Designing a helical minibinder for the copper chaperone PCu(A)C

A tryptophan, the only one in the target's sequence, sits in a loop at the binding site, near strands that present methionine and valine side chains. The target is the copper chaperone PCu(A)C from an Anaerolineae bacterium, and the binder is a two-helix protein of 76 residues. All structures and binding outcomes here are computed, not measured.

Target sequence: MKRYVVLILLTALSMSACTPKEGIEVRDAWMNPVSRGNNGAVYLVIHNYNETDDTVIGASSALADVVELHRSTMVNDVVQMQLLESVPLPAGETVEFTPGNLHITLNNLKQALQIGETFNVTLHFQNSADVTVSVEVHTGTDHSDH

Starting binder: DESEEEIKRRIAEIKAEIQRLQKQLKQLRKKIKEIEEDDNKDDGKDVEKDLEQEIDLIFEKIIELLVELRRLKRLQ

The predicted pose of the binder on its target:
């Protein structure tokens, strides 16, 4: 008396699994050098890989008590700056914080920041987890390599 | 703890510097427009790039001054 369990060979479906990119990517964060007590403007690039819209609702840094979102415009050769409560991040789109457009303002910096130094900024989103990035201090003309 | 007189002086100085920088910005934008109207010269591209970089630096300085101006006006 013998019982053998015949193993059923499962037909393996060969599927190319491609995991879609997800989440918020923040890159290329930089700022000009600044003296202690002055204000700094942080520039960066945000891409929303999610299928749903999101929003930047704020930012923070250990080096500044007040961190704000600003839009810059030029009307009739006059530079204007507007405080923003938030910045929309449409699904699948890139939003650039560049001179003459958007920036993150660090008010009354607690220390001087010189070329070659780095520090952290944390971005806050309405629908996503915080993202912390390392901001590189350099001039805008020296940036760009990856 | 800045005095009211010192704050007023700094505000006036910042406004004057912003006005000076905006005049420079206007002059640089005029130069770029003149280069773009001369489409037949390729060497104009290098000069235009240098002018655009200078414009970006001036714009960043104006933004820094506007942020400080806003801070000082809150103290009044």
């Amino acid at each position: 008396m013998k019982r053998y369990v015949v193993l059923i060979l499962l037909t393996a479906l060969s599927m190319s699994a491609c995991t879609p990119k997800e989440g918020i990517e923040v890159r290329d964060a930089w700022m000009n050098p600044v003296s202690r007590g002055n204000n700094g403007a942080v520039y960066l690039v945000i891409h929303n890989y999610n299928e749903t819209d999101d929003t930047v609702i704020g930012a923070s840094s250990a080096l500044a008590d007040v961190v704000e979102l600003h839009r810059s415009t030029m009307v009739n050769d006059v530079v204007q700056m507007q405080l923003l409560e938030s910045v929309p991040l449409p699904a699948g789109e890139t939003v650039e914080f560049t001179p003459g457009n958007l920036h993150i303002t660090l008010n009354n910096l607690k220390q001087a920041l010189q070329i070659g130094e780095t520090f952290n900024v944390t971005l806050h989103f309405q629908n996503s987890a915080d993202v912390t990035v390392s901001v590189e201090v350099h001039t805008g003309t020296d940036h760009s390599d990856h | 703890d800045e005095s009211e007189e010192e704050i007023k002086r700094r505000i006036a100085e910042i406004k004057a510097e912003i006005q000076r920088l905006q005049k420079q910005l206007k002059q640089l934008r005029k130069k770029i427009k003149e280069i773009e109207e001369d489409d037949n010269k390729d060497d104009g591209k290098d000069v235009e790039k240098d002018l655009e970089q200078e414009i970006d630096l001036i714009f960043e300085k104006i933004i820094e001054l506007l942020v400080e101006l806003r801070r000082l006006k809150r103290l009044q």

The binder's first helix lies against the target's Met74 and its stretch from Asp77 to Val79, while the second runs past Pro99, Asn32, Met81 and Asn39. Replaced residues always belong to the binder, and the partners they touch to the target. Each mutant is compared with the baseline, the best design so far.

1. Leucine 25 to alanine, glutamate 60 to histidine and leucine 66 to methionine come together. Leu25 rests on Met74, Glu60 hydrogen-bonds to Asn32 beside Tyr43 and Pro99, and Leu66 covers Val79 and Met81. The mutant is predicted to bind more weakly. No reliable complex emerges; lost hydrophobic cover is plausible, but no single replacement can be blamed.

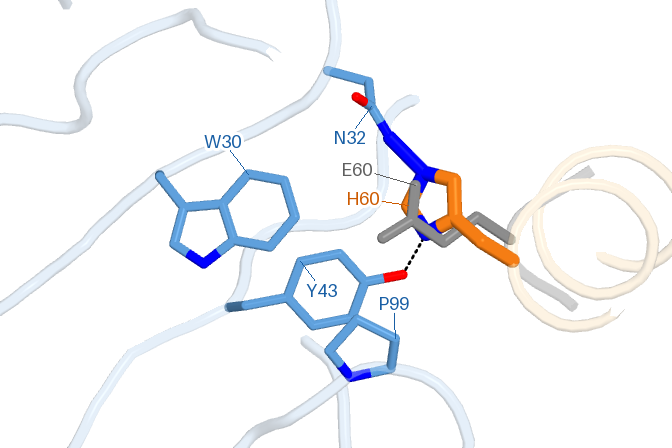
Glutamate 60 to histidine near Trp30, Asn32, Tyr43 and Pro99, with the old side chain gray, the new one orange and target residues blue. Only one of the repeated predictions is pictured each time, with dashes for its possible hydrogen bonds; some don't hold up in repeat predictions, and the text doesn't count them.

2. Aspartate 46 to lysine reverses a second-helix charge that has no lasting target contact. Predicted binding is unchanged. The lysine finds no partner either, which probably explains the indifference.

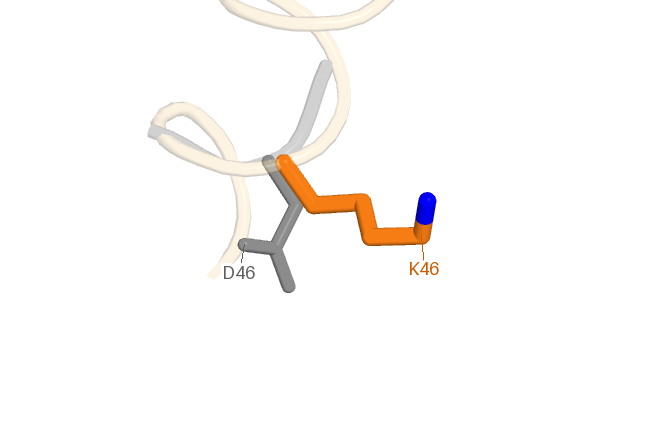
Aspartate 46 to lysine, with the old binder overlaid on the new pose and no target residue close enough to draw.

3. Glutamate 68 to arginine alters a second-helix residue that only grazes Asn39. The prediction comes out level. Arginine hydrogen-bonds to the target's Asn38, but this exposed bond apparently adds little, and the mutant is not kept.

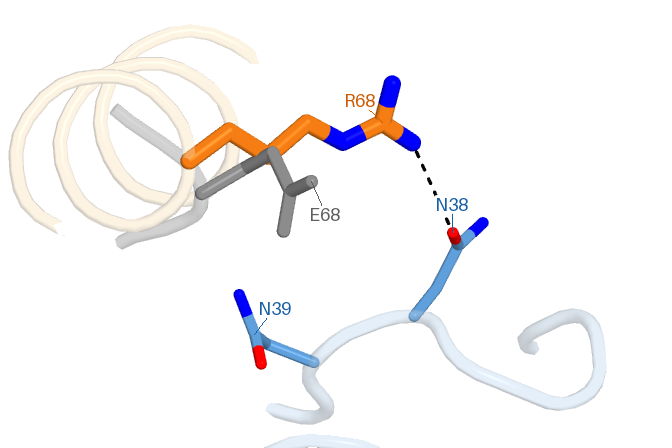
Glutamate 68 to arginine beside the target's Asn38 and Asn39.

4. The second helix takes glutamate 52 to lysine, isoleucine 63 to threonine and glutamate 64 to asparagine. Glu52 has no partner, Ile63 lies on Met81 and His103, and Glu64 brushes Asn38 and Asn39. Predicted affinity rises, and this becomes the baseline. Thr63 retains both partners and hydrogen-bonds to Ser72, Asn64 settles against Asn39, and Lys52 stays free. Smaller, neutral polar groups may suit this patch, though the credit cannot be divided.

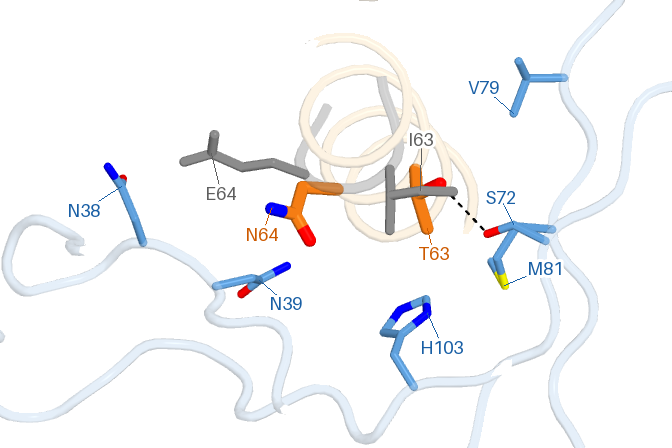
Isoleucine 63 to threonine and glutamate 64 to asparagine, with the target's Asn38, Asn39, Ser72, Met81 and His103.

5. Aspartate 46 to lysine returns on the new baseline, where the aspartate still has no partner. Predicted affinity holds steady. The lysine again makes no lasting contact, so charge here seems to matter little.

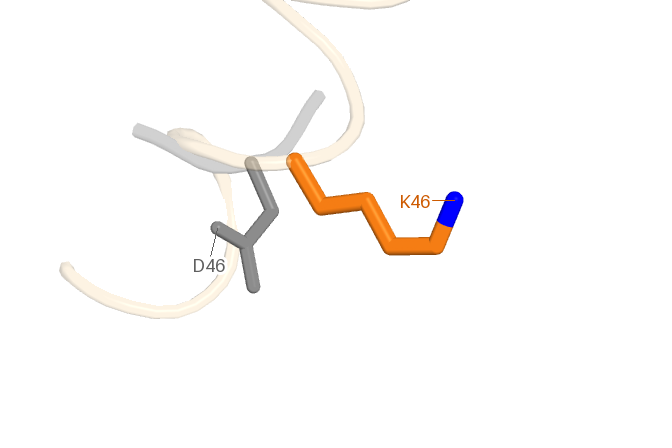
Aspartate 46 to lysine, with no target residue near enough to show.

6. Aspartate 56 to phenylalanine changes a second-helix residue lying against Pro99. Predicted binding is essentially unchanged, and the baseline stays. The ring also meets Pro99, but the binder repositions: its Lys26 gains a salt bridge to Asp77 while its Phe59 leaves Ser72 and Met74. Gains and losses may cancel.

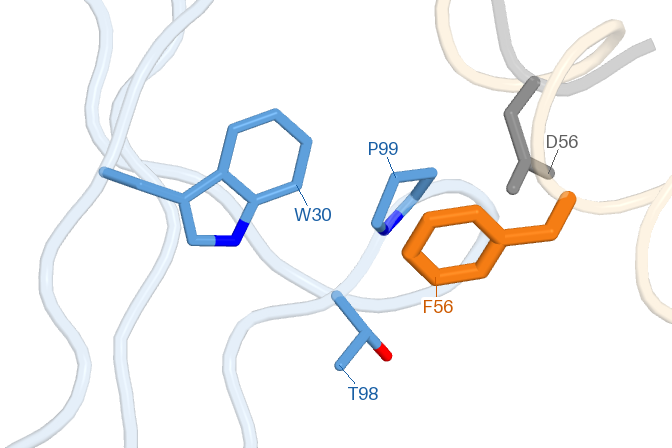
Aspartate 56 to phenylalanine near the target's Trp30, Thr98 and Pro99.

7. Glutamate 48 to isoleucine and lysine 49 to arginine accompany phenylalanine 59 to tyrosine. Glu48 is free, Lys49 skims Thr141, and Phe59 spans Ser72, Thr73, Met74, Val79 and Gly100. The mutant comes out neither ahead nor behind in the prediction. Tyr59 keeps Met74, Val79 and Gly100, and the other replacements make no lasting contact. Preserving the aromatic ring probably preserves the fit.

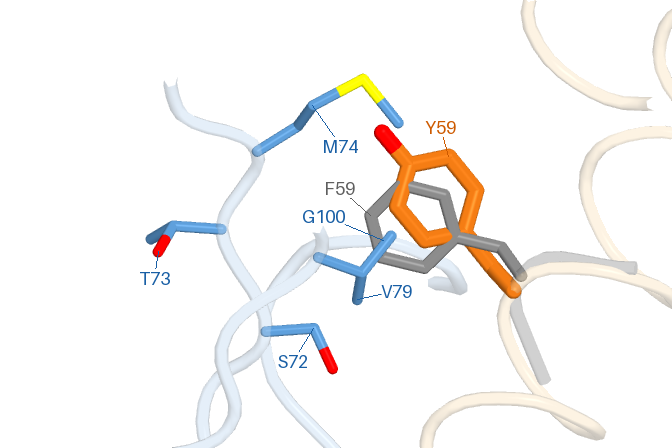
Phenylalanine 59 to tyrosine among the target's Ser72, Thr73, Met74, Val79 and Gly100.

8. Isoleucine 32 to leucine, at a first-helix position without a target partner, joins aspartate 56 to phenylalanine, beside Pro99. Predicted binding is reduced. Phe56 reaches Trp30 as well as Pro99, but the binder's Thr63 loses Met81. Since Phe56 alone is neutral, suspicion falls on Leu32 or the pairing, perhaps through helix packing; the contacts do not settle it.

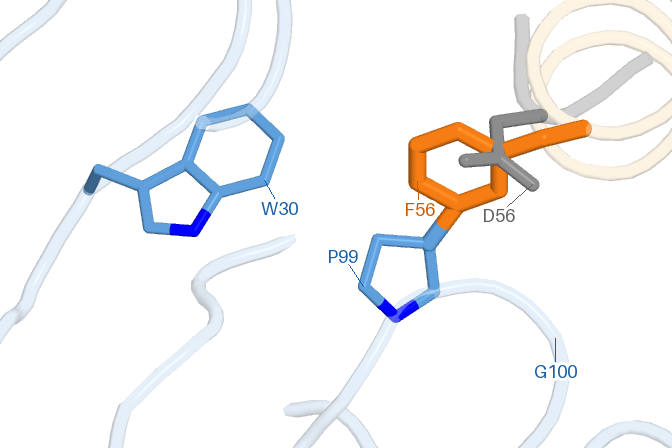
Aspartate 56 to phenylalanine with the target's Trp30, Pro99 and Gly100.

9. This mutant combines arginine 29 to serine, phenylalanine 59 to glutamine and isoleucine 62 to tryptophan. Arg29 touches Met74 and forms a salt bridge with Asp77, Phe59 covers the patch around Met74 and Val79, and Ile62 meets Val79. Predicted affinity falls sharply. No dependable binding mode is found. Losing the salt bridge and the central ring, or crowding Val79, could each contribute.

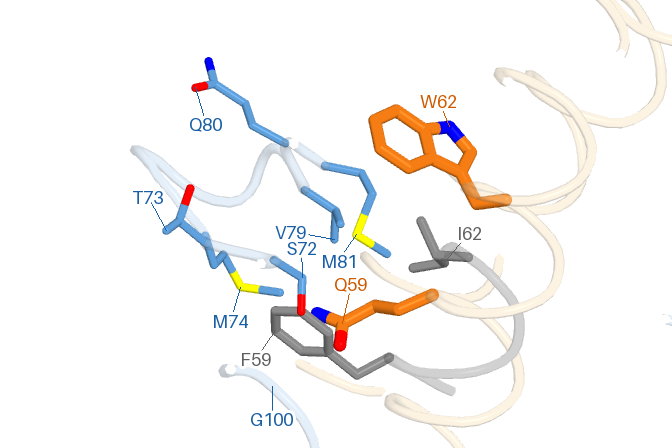
Phenylalanine 59 to glutamine and isoleucine 62 to tryptophan near the target's Met74, Val79, Met81 and Gly100.

10. Glutamine 53 to leucine changes the second helix where it meets Thr141. The prediction shows no real difference. Leucine touches the same threonine, suggesting that this baseline does not need the amide.

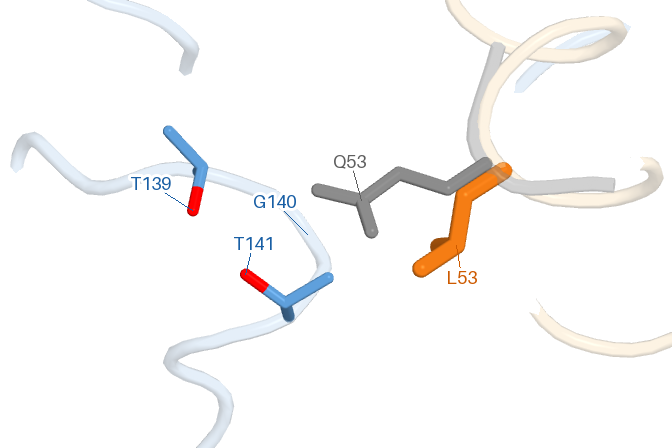
Glutamine 53 to leucine beside the target's Thr139, Gly140 and Thr141.

11. Arginine 29 to histidine is paired with leucine 57 to phenylalanine. Arg29 engages Met74 and Asp77, while Leu57 just reaches Asn32. The mutant comes out behind in the prediction. His29 keeps Met74 but loses the salt bridge, and Phe57 finds no partner. A shorter, mostly neutral side chain plausibly serves Asp77 less well, though Phe57 may share the cost.

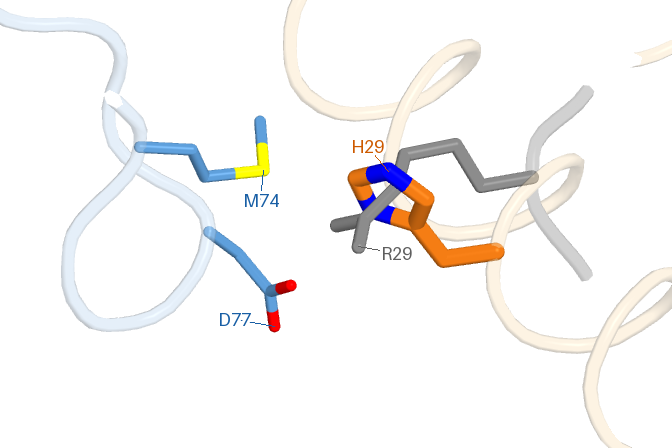
Arginine 29 to histidine with the target's Met74 and Asp77.

12. Glutamate 60 to alanine trims a side chain that hydrogen-bonds to Asn32 and Tyr43 and touches Ala41. The mutant is predicted to bind much more tightly and becomes the baseline. Ala60 touches only Asn32, while the binder's Asp56 gains Trp30 and its Lys26 forms a salt bridge with Asp77. Burying a carboxylate probably costs more than those hydrogen bonds repay, and a methyl group may let the helix seat better.

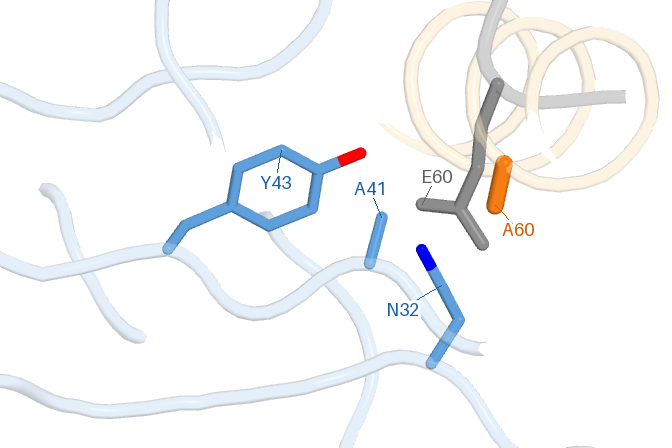
Glutamate 60 to alanine facing the target's Asn32, Ala41 and Tyr43.

13. Leucine 25 to valine, phenylalanine 59 to leucine and isoleucine 62 to valine all shrink hydrophobic side chains. Leu25 meets Met74, Phe59 now covers Val79, Pro99 and Gly100, and Ile62 meets Val79. Predicted binding is greatly reduced. The valines keep their partners, but Leu59 loses Val79 and the binder moves, drawing its Ala60 off Asn32. Together, the smaller groups probably underfill the interface.

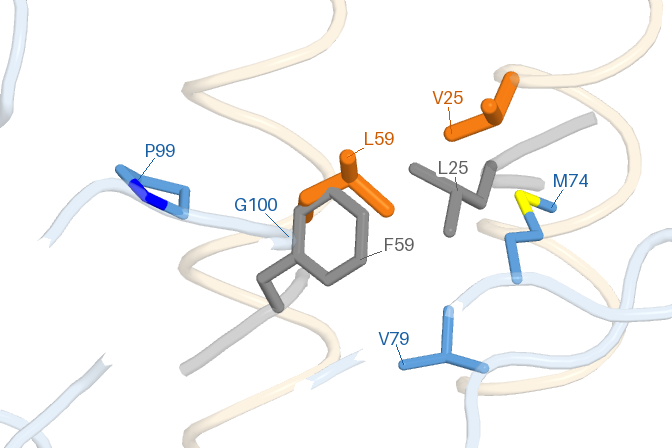
Phenylalanine 59 to leucine and leucine 25 to valine, with the target's Met74, Val79, Pro99 and Gly100.

14. Aspartate 56 to phenylalanine comes with leucine 66 to phenylalanine. Asp56 lies against Trp30 and Pro99, and Leu66 against Met81. The mutant falls far behind in the prediction. Phe66 adds Val79, but the binder is displaced: Phe56 misses Trp30, and its Asn64 loses Asn38 and a backbone hydrogen bond to Asn39. The extra bulk at 66 may lever the helix out of position.

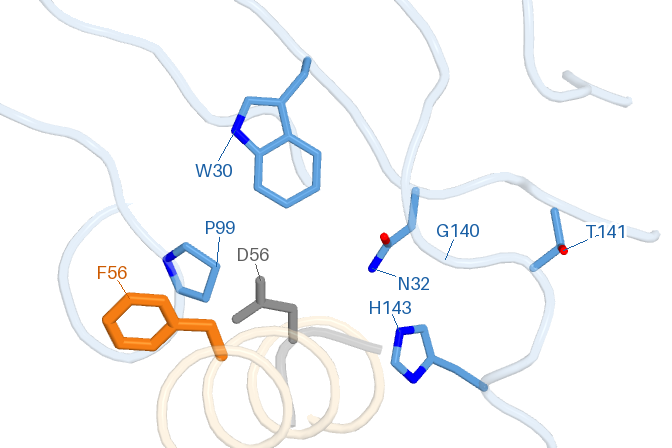
Aspartate 56 to phenylalanine near the target's Trp30, Pro99, Gly140 and Thr141.

15. Here the replacements are leucine 25 to phenylalanine, glutamine 53 to tyrosine and alanine 60 to lysine. Leu25 touches Met74, Gln53 hydrogen-bonds to Thr139 beside Thr141, and Ala60 faces Asn32. The mutant is predicted to bind far more weakly. Its placement is too uncertain to interpret. A long, charged residue at 60 is a likely culprit, given mutant 12, but either ring could also interfere.

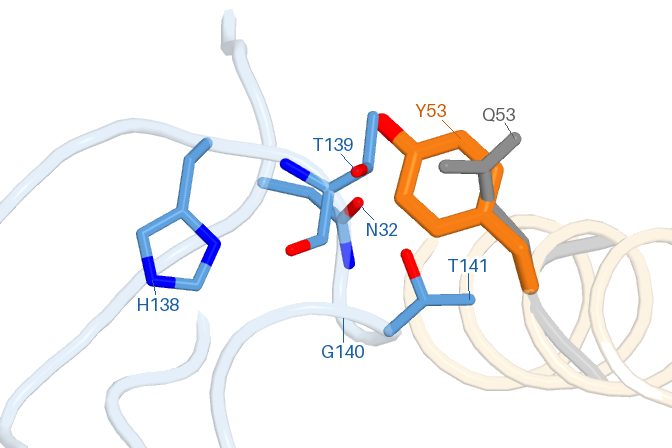
Glutamine 53 to tyrosine, overlaid on the earlier design's pose, near the target's Thr139, Gly140 and Thr141.

16. Lysine 26 to leucine, phenylalanine 59 to valine and asparagine 64 to arginine are made together. Lys26 pairs with Asp77, Phe59 covers Val79, Pro99 and Gly100, and Asn64 hydrogen-bonds to the backbone and side chain of Asn39. Predicted affinity drops steeply. No convincing complex forms, presumably because separate anchors are disturbed at once.

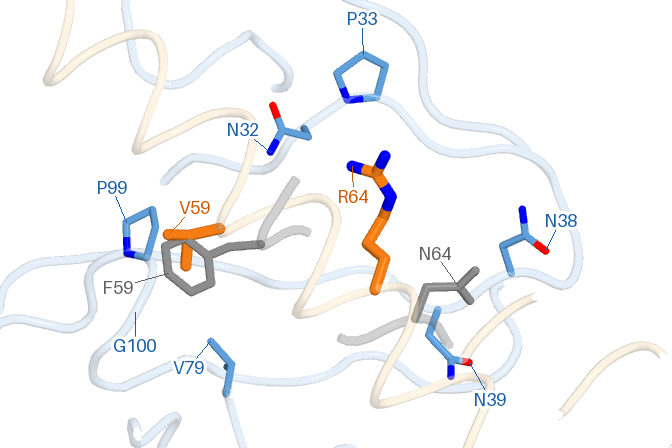
Phenylalanine 59 to valine and asparagine 64 to arginine, with the target's Asn38, Asn39, Val79, Pro99 and Gly100.

17. Leucine 25 to phenylalanine joins alanine 60 to glutamate and leucine 66 to alanine. The old residues touch Met74, Asn32 and Met81, respectively. Predicted binding is much reduced. The binder repositions, with Phe25 spreading onto Asp77 and Val79, Ala66 still touching Met81, and Glu60 regaining its hydrogen bonds to Asn32 and Tyr43. Undoing mutant 12 probably accounts for much of the loss.

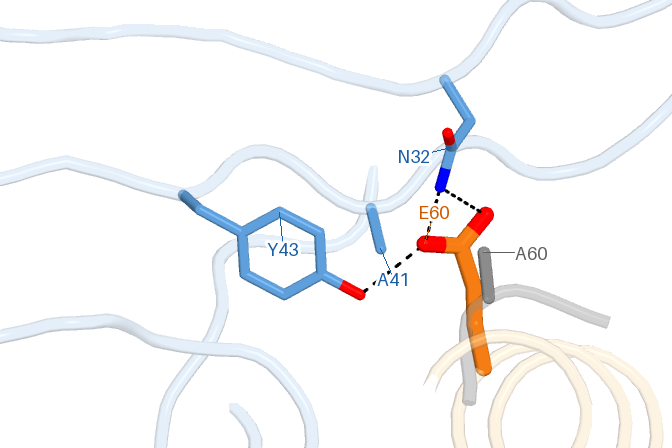
Alanine 60 to glutamate facing the target's Asn32, Ala41 and Tyr43.

18. Lysine 26 to methionine, aspartate 56 to phenylalanine and glutamate 68 to tyrosine remove charges from both helices. Lys26 pairs with Asp77, Asp56 meets Trp30 and Pro99, and Glu68 grazes Asn39. The mutant comes out well behind in the prediction. Met26 touches Asp77 without a salt bridge, Tyr68 meets Asn38, and Phe56 trades Trp30 for Thr98 as the binder moves. The lost ion pair may contribute, but it is not isolated.

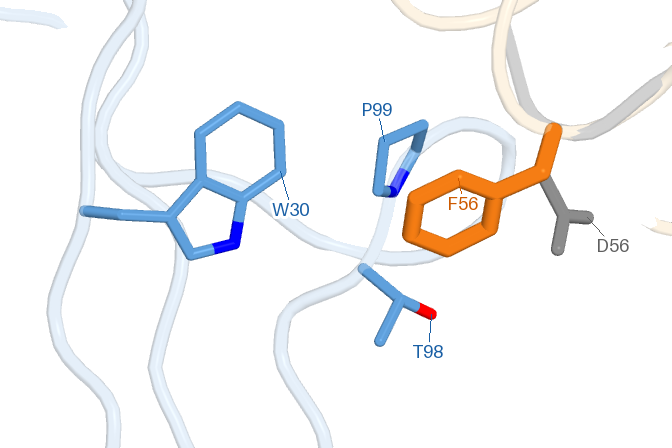
Aspartate 56 to phenylalanine, with the old binder overlaid on the new pose, near the target's Trp30, Thr98 and Pro99.

19. Aspartate 56 to phenylalanine is combined with glutamate 68 to lysine. Again, Asp56 lies on Trp30 and Pro99, and Glu68 only brushes Asn39. Predicted binding is improved, and both replacements are kept. Phe56 nestles among Trp30, Pro99, Gly140 and Thr141, while Lys68 hydrogen-bonds to Asn38. Given its mixed history, the ring seems useful only when the rest of the binder seats it in this hollow; neither replacement is tested alone on this baseline.

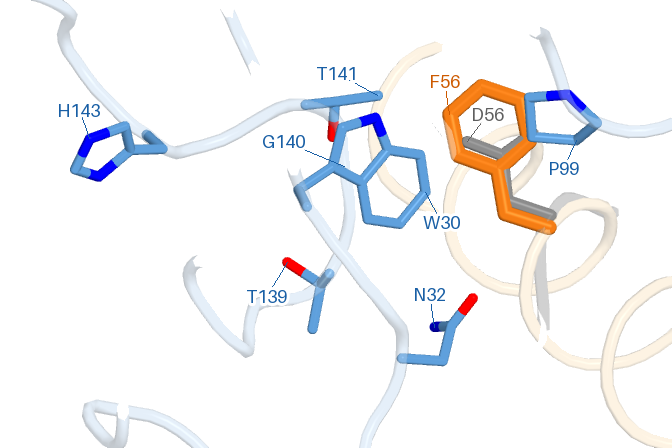
Aspartate 56 to phenylalanine among the target's Trp30, Pro99, Gly140 and Thr141.

Mutant 19 is the best design overall, predicted to bind far more tightly than the start, with a confidently modelled interface. It carries Lys52, Phe56, Ala60, Thr63, Asn64 and Lys68.

Final binder: DESEEEIKRRIAEIKAEIQRLQKQLKQLRKKIKEIEEDDNKDDGKDVEKDLKQEIFLIFAKITNLLVKLRRLKRLQ

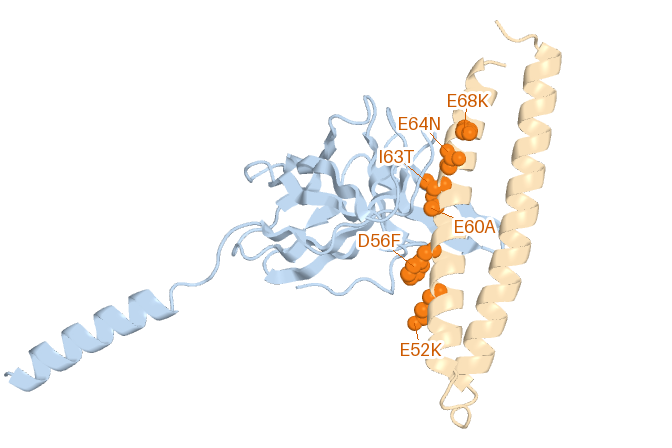
The final complex, with the target pale blue, the binder pale orange and side chains that differ from the start as orange spheres.

The predictions most clearly favor a small, uncharged residue at binder position 60, opposite the target's Asn32. Around it they favor an aromatic ring at 59 against Pro99 and Gly100 and, in the right setting, another at 56 against Trp30. Medium-sized aliphatic residues at 25, 62 and 66 cover the target's Met74, Val79 and Met81, with threonine at 63 beside Met81 and His103.

At the edges, the favored design offers asparagine at 64 to the target's Asn39, lysine at 68 to Asn38 and a basic first-helix residue to Asp77. It also retains the untested Gln22 and Arg70, which bond to the target's Val79 backbone and Glu68. Charge at 46 appears unimportant. The predictions argue against glutamate at 60 and, less directly because the replacements come in groups, against other bulky residues there, a nonaromatic 59, resizing the aliphatic contacts or removing the charges that face Asp77.